Engineer: How does a small helical protein hold on to a set of beta strands that mix greasy side chains with polar backbone groups, beside an acidic loop? That is the problem posed by this site on an AsnC family transcriptional regulator from Hyphomicrobiaceae.

The target sequence is: MLNLYLFIELLGAANPTAVLNEIKALDVESCDIRNVVQLADDKLVAHVDCENGAAATRVVVEDITGVEGVVQTNIIAVVEPTKD

The starting minibinder is: SNWPERAVEKSKVDYDDEDIEFLLEFVRNGKEPYNQAYVLVILADKVEDPENLKEIEELLEELEESIDELDEEAARDVEEAIDFARELIKEKLN

Modelled complex:
């Protein structure tokens, strides 16, 4: 299980509330989108739990970045929680 | 004007306690000094609880220790944010 902390950049014309709600509503296999919070009109942060590195890459590159209005999604931390 | 002041002006979101805890967790786990600095500036502006403000000060101190690894321009940007956030907190704790 990998915990991802993401910094998400939006288009200046994007509606940040609408983008936030679309990201929260994503139904992504092998990942769980735990939280999304707006920082600014053009910036969101997110916490996502994924089963493995391949799922983490896919959710970032294809799913979240694929949402209309998202310019870029940066992984700023990857935490591997203790299994026990 | 400098970028930390503009970041605060661009942030028009109200946060509940869960949002504040998430943002603190984001900084605690972050590995990118500029992104951590950005979030800490927003926290310094939005947080009123003295215990959370003291944690933000501790996180700012930790961030300041890490900027030696940055190039000169990046270190200057992060230090500007640290100074700005510290002033906001100072006003709230007095």
């Amino acid at each position: 299980m990998l915990n991802l902390y993401l910094f998400i950049e939006l288009l200046g014309a994007a509606n940040p509330t609408a983008v936030l709600n679309e990201i929260k509503a994503l139904d992504v296999e092998s990942c769980d989108i735990r939280n999304v919070v707006q920082l600014a009109d053009d910036k969101l942060v997110a916490h996502v739990d994924c089963e493995n590195g391949a799922a983490a890459t896919r959710v970032v590159v294809e799913d979240i970045t694929g949402v209309e209005g998202v310019v870029q999604t940066n992984i700023i931390a990857v935490v591997e929680p203790t299994k026990d | 004007s400098n970028w930390p002041e503009r970041a605060v002006e661009k942030s028009k979101v109200d946060y509940d306690d869960e949002d504040i805890e998430f943002l603190l967790e984001f900084v605690r786990n972050g590995k990118e000094p500029y992104n951590q600095a950005y979030v800490l500036v927003i926290l310094a502006d939005k947080v009123e609880d003295p215990e959370n403000l003291k944690e933000i000060e501790e996180l700012l101190e930790e961030l300041e220790e890490s900027i030696d690894e940055l190039d000169e321009e990046a270190a200057r940007d992060v230090e500007e944010a640290i100074d700005f956030a510290r002033e906001l907190i100072k006003e709230k704790l007095n």

Analyst: Every structure and outcome here is a computational prediction, and none comes from an assay. The binder lays helices 2 and 3 across the strands, covering target residues that include Y5, F7, L39, V45 and I76. Its loops hydrogen-bond to the target backbone, and its K10 forms a salt bridge with target D42. Each mutant is compared with the template, the best design so far.

Engineer: What does E25F do in the binder's helix 2?

Analyst: Predicted affinity falls. E25 both rests against target Y5 and hydrogen-bonds to it, whereas phenylalanine keeps only the packing. Binder S11 also loses its bond to the target's L39 backbone, and binder N29 its contact with Y5. The lost polar interactions may be the cost.

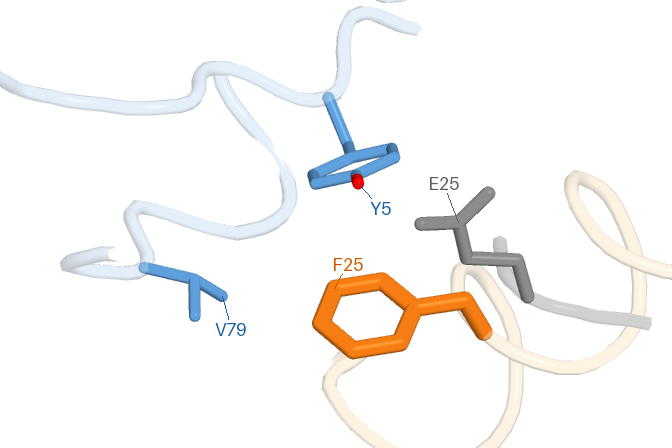
E25F beside target Y5 and V79, with the old side chain in gray, the new one in orange and target residues in blue. Only one of the repeated predictions is pictured each time, with dashes for its possible hydrogen bonds; the text follows the consensus of the predictions, so the two can differ.

Engineer: And the charge reversal E57K, in helix 4?

Analyst: The prediction is essentially unchanged, so the template stays. Neither side chain makes a lasting contact with the target.

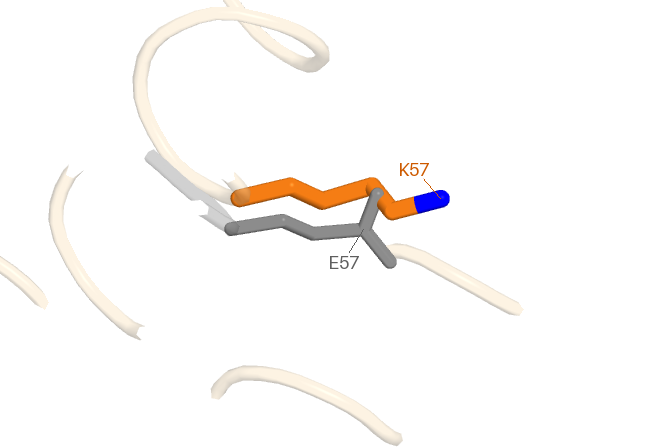
E57K, with no target residue near enough to be drawn.

Engineer: What about F22Y in helix 2, together with E32R in the following loop?

Analyst: This mutant comes out behind in the prediction. F22 lies against target N35, V37, V45, A46 and H47, but tyrosine retains only H47, perhaps because its hydroxyl suits that largely nonpolar patch poorly. R32 stays against target I76 and adds a hydrogen bond to the I75 backbone, while binder N29 gains one to target Y5. The effects of the two edits cannot be separated.

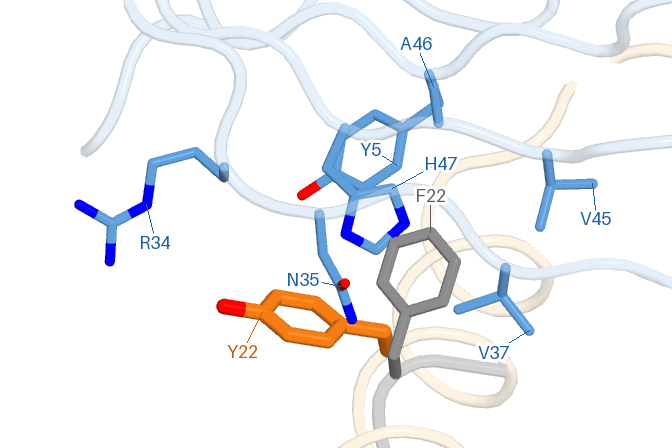
F22Y among target N35, V37, V45, A46 and H47.

Engineer: Suppose F22W is paired with K10H in helix 1.

Analyst: The pair is predicted to bind worse. Histidine, shorter than lysine and usually neutral, gives up the salt bridge to target D42 and only grazes A40 and D41. Tryptophan keeps just target H47, which suggests that the larger ring does not settle where phenylalanine does. Either loss could matter.

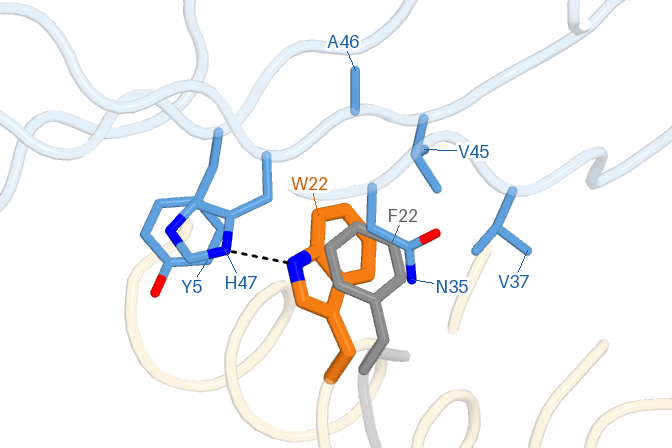
F22W with target Y5, N35, V37, V45, A46 and H47.

Engineer: How does D19I fare, also in helix 2?

Analyst: It comes out about level in the prediction and is not kept. Isoleucine packs against target V37, which aspartate only brushes. However, binder S11 loses its bond to the target's L39 backbone and binder F22 loses target N35, so gains and losses may cancel.

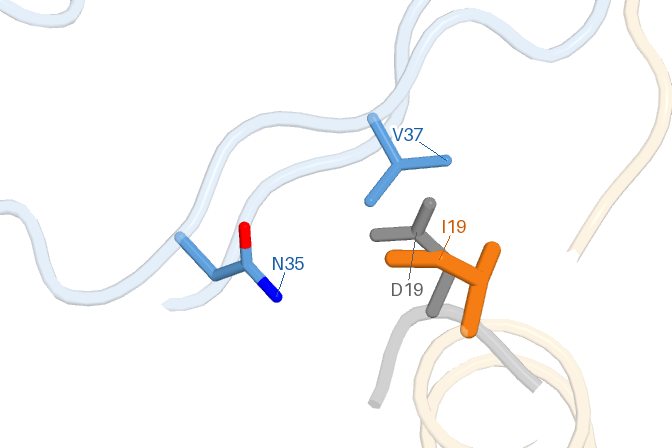
D19I near target N35 and V37.

Engineer: What happens with F22V and E25Y together?

Analyst: The modelled interaction gets far weaker. The binder cannot be placed reliably on the target, so there are no new contacts to interpret. Removing both the broad ring of F22 and the carboxylate that bonds to target Y5 plausibly undermines the hold of helix 2.

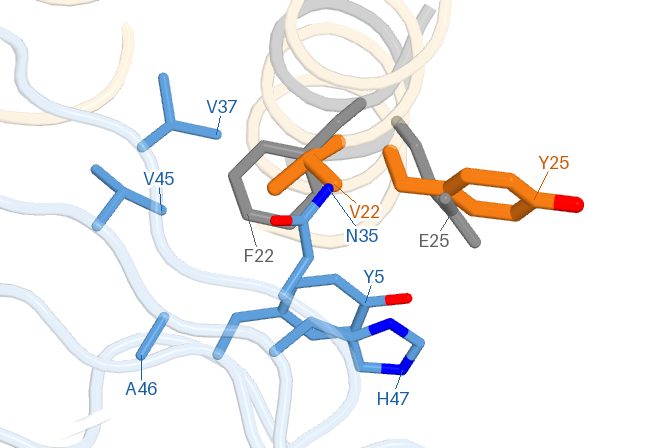
F22V and E25Y with target Y5, N35, V37, V45, A46 and H47.

Engineer: And I42K, in helix 3?

Analyst: That mutant is expected to be a weaker binder. Isoleucine hardly reaches target L39, while lysine lies against it and hydrogen-bonds to its backbone. Yet binder S11 loses its own bond to that backbone, and the bridge from binder K10 to target D42 disappears. The new interaction seems to come at the expense of existing ones.

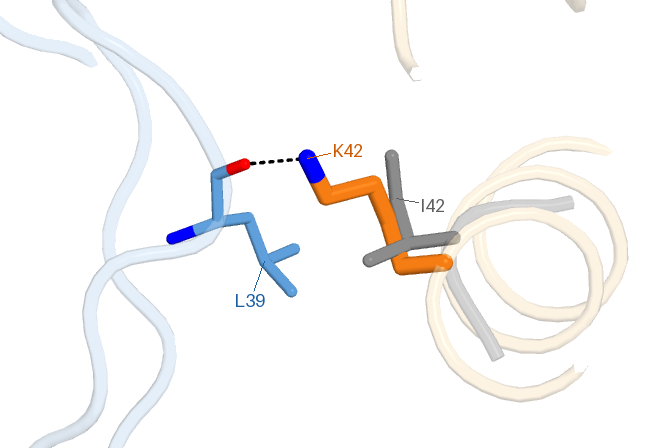
I42K next to target L39.

Engineer: What does the binder's N35P do, near the start of helix 3?

Analyst: Predicted affinity rises sharply, and this mutant becomes the template. Proline touches target F7 and I76 just as asparagine does, so the contacts alone do not explain the gain. Its nonpolar ring may suit those hydrophobic partners better than an amide, and its restricted backbone may steady the first turn of the helix.

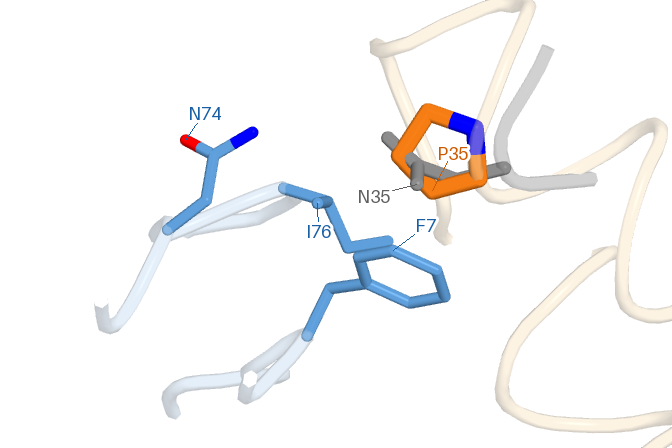
Binder N35P with target F7, N74 and I76.

Engineer: What if P35N is then combined with V78I in helix 5?

Analyst: The combination comes out far behind in the prediction, so P35 stays. The restored asparagine touches target F7 but not I76, and position 78 has no stable target contact before or after. Given the effect of N35P alone, losing proline is the likely cause, though V78I may contribute.

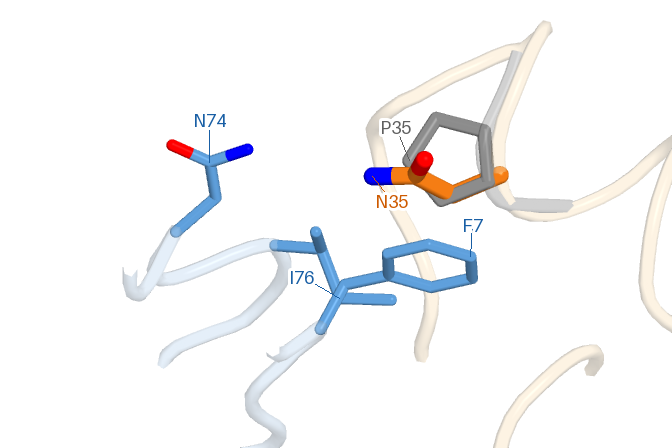
P35N with target F7, N74 and I76.

Engineer: How about N29V, at the end of helix 2?

Analyst: It is predicted to bind better and joins the template. Valine keeps asparagine's contacts with target Y5 and V79 and adds A77, so a small hydrophobic side chain appears to fit this nonpolar corner. Elsewhere, binder K10 gains a backbone-to-backbone hydrogen bond with target D41, and binder Y38 reaches target A40.

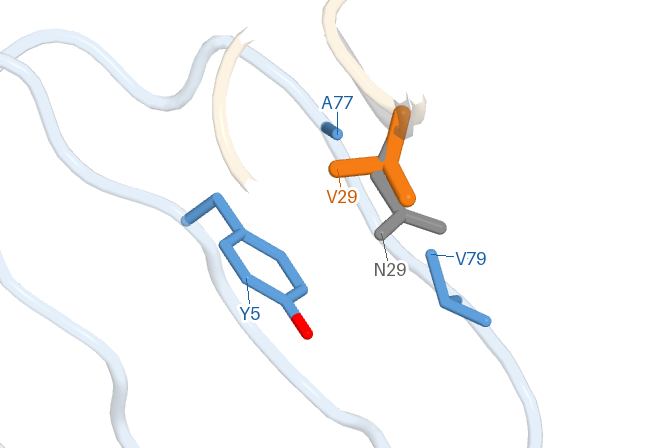
N29V beside target Y5, A77 and V79.

Engineer: What comes of V13Q, in the loop after helix 1, with E55K in helix 4?

Analyst: The modelled interaction gets stronger, and both edits are carried forward. Valine can only pack against target Q38, whereas glutamine also hydrogen-bonds to it. Position 55 makes no persistent target contact in either form. The new bond is a plausible explanation, but an effect of the charge reversal cannot be excluded.

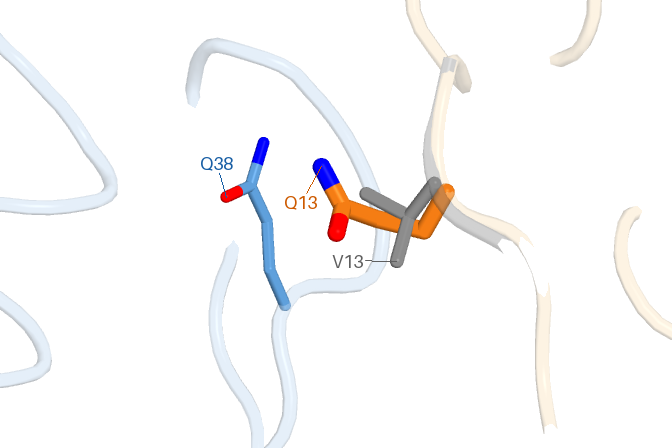
V13Q next to target Q38.

Engineer: And E65K, further along helix 4?

Analyst: Predicted affinity holds about steady, and the edit is left out. Neither glutamate nor lysine engages the target consistently from there.

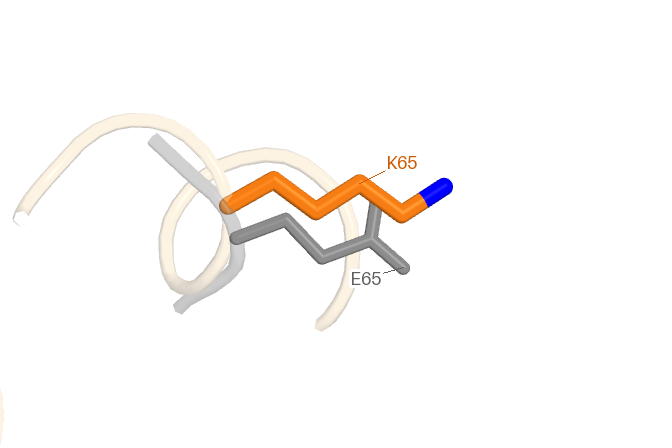
E65K, with no target residue within drawing range.

Engineer: What does V39T do in helix 3?

Analyst: It is predicted to bind about as well, so the template keeps valine. Both side chains rest on target L39, and in the mutant binder I42 does too. Threonine has nearly the same branched shape, which may be why its hydroxyl is tolerated.

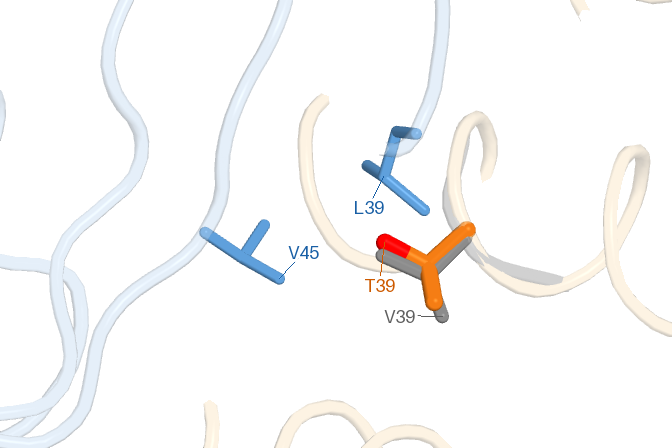
V39T with target L39 and V45.

Engineer: What about F22I on its own?

Analyst: Predicted affinity falls steeply. In the template, F22 spans target Y5, V37, V45, A46 and H47, while isoleucine reaches only target N35 and V37. Binder D19 picks up V37, and binder L23 both V37 and V45, but binder K10 loses its backbone bond to target D41 and binder F26 loses target L6. Hydrophobicity alone seems insufficient here without the reach of the flat ring.

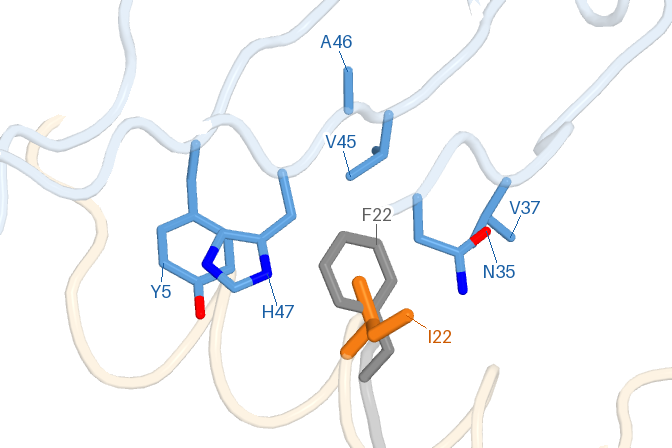
F22I among target Y5, N35, V37, V45, A46 and H47.

Engineer: And F26I, one helical turn along?

Analyst: The modelled interaction is about as strong as before, and F26 stays. Phenylalanine touches target Y5, L6, F7, V45 and I76, while isoleucine keeps only V45, and binder F22 regains target N35. The contacts do not explain why losing so much packing costs so little.

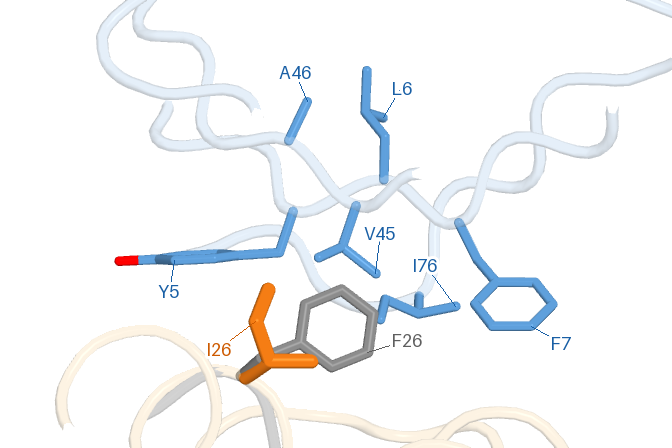
F26I with target Y5, L6, F7, V45, A46 and I76.

Engineer: How do K31F, in the loop after helix 2, and Y38F in helix 3 do together?

Analyst: The mutant is expected to be a weaker binder, so neither edit is kept. F31 preserves the backbone hydrogen bond with target I76 and adds packing against I76 and A77. F38 retains tyrosine's contacts with target F7, L39, A40 and K43, and binder Q13 gains bonds to the backbone of target Q38 and L39. These contacts leave the decline unexplained, though the lost charge or hydroxyl might matter.

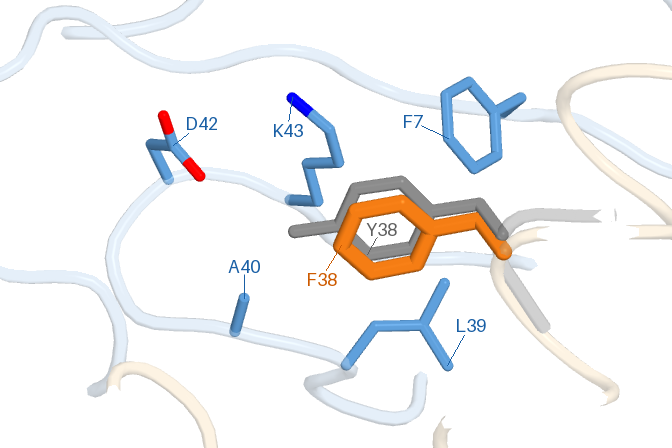
Y38F with target F7, L39, A40, D42 and K43.

Engineer: Which design is best overall?

Analyst: The one carrying V13Q, N29V, N35P and E55K. It comes out far ahead of the start in the prediction, with a confidently modelled interface.

Its sequence is: SNWPERAVEKSKQDYDDEDIEFLLEFVRVGKEPYPQAYVLVILADKVEDPENLKKIEELLEELEESIDELDEEAARDVEEAIDFARELIKEKLN

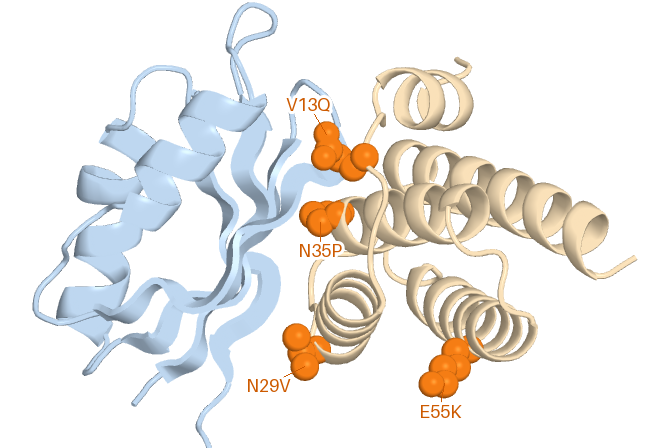
The whole final complex, with the target in pale blue, the binder in pale orange and the side chains that differ from the start as orange spheres.

Engineer: So what does this target want from a binder?

Analyst: The predictions favor well-fitted nonpolar side chains over the strands: phenylalanine at binder position 22 against target V37, V45, A46 and H47, proline at 35 against target F7 and I76, and valine at 29 against target Y5, A77 and V79. Around these, they appear to favor polar partners, with binder E25 for target Y5, binder K10 for target D42 and possibly binder Q13 for target Q38, plus loop hydrogen bonds to the target backbone.

Binder position 26 tolerates isoleucine and 39 tolerates threonine, while charge reversals at 57 and 65 change little. The predictions argue against replacing F22 or P35, against making both 31 and 38 phenylalanine, and against edits such as E25F and I42K that sacrifice established polar interactions.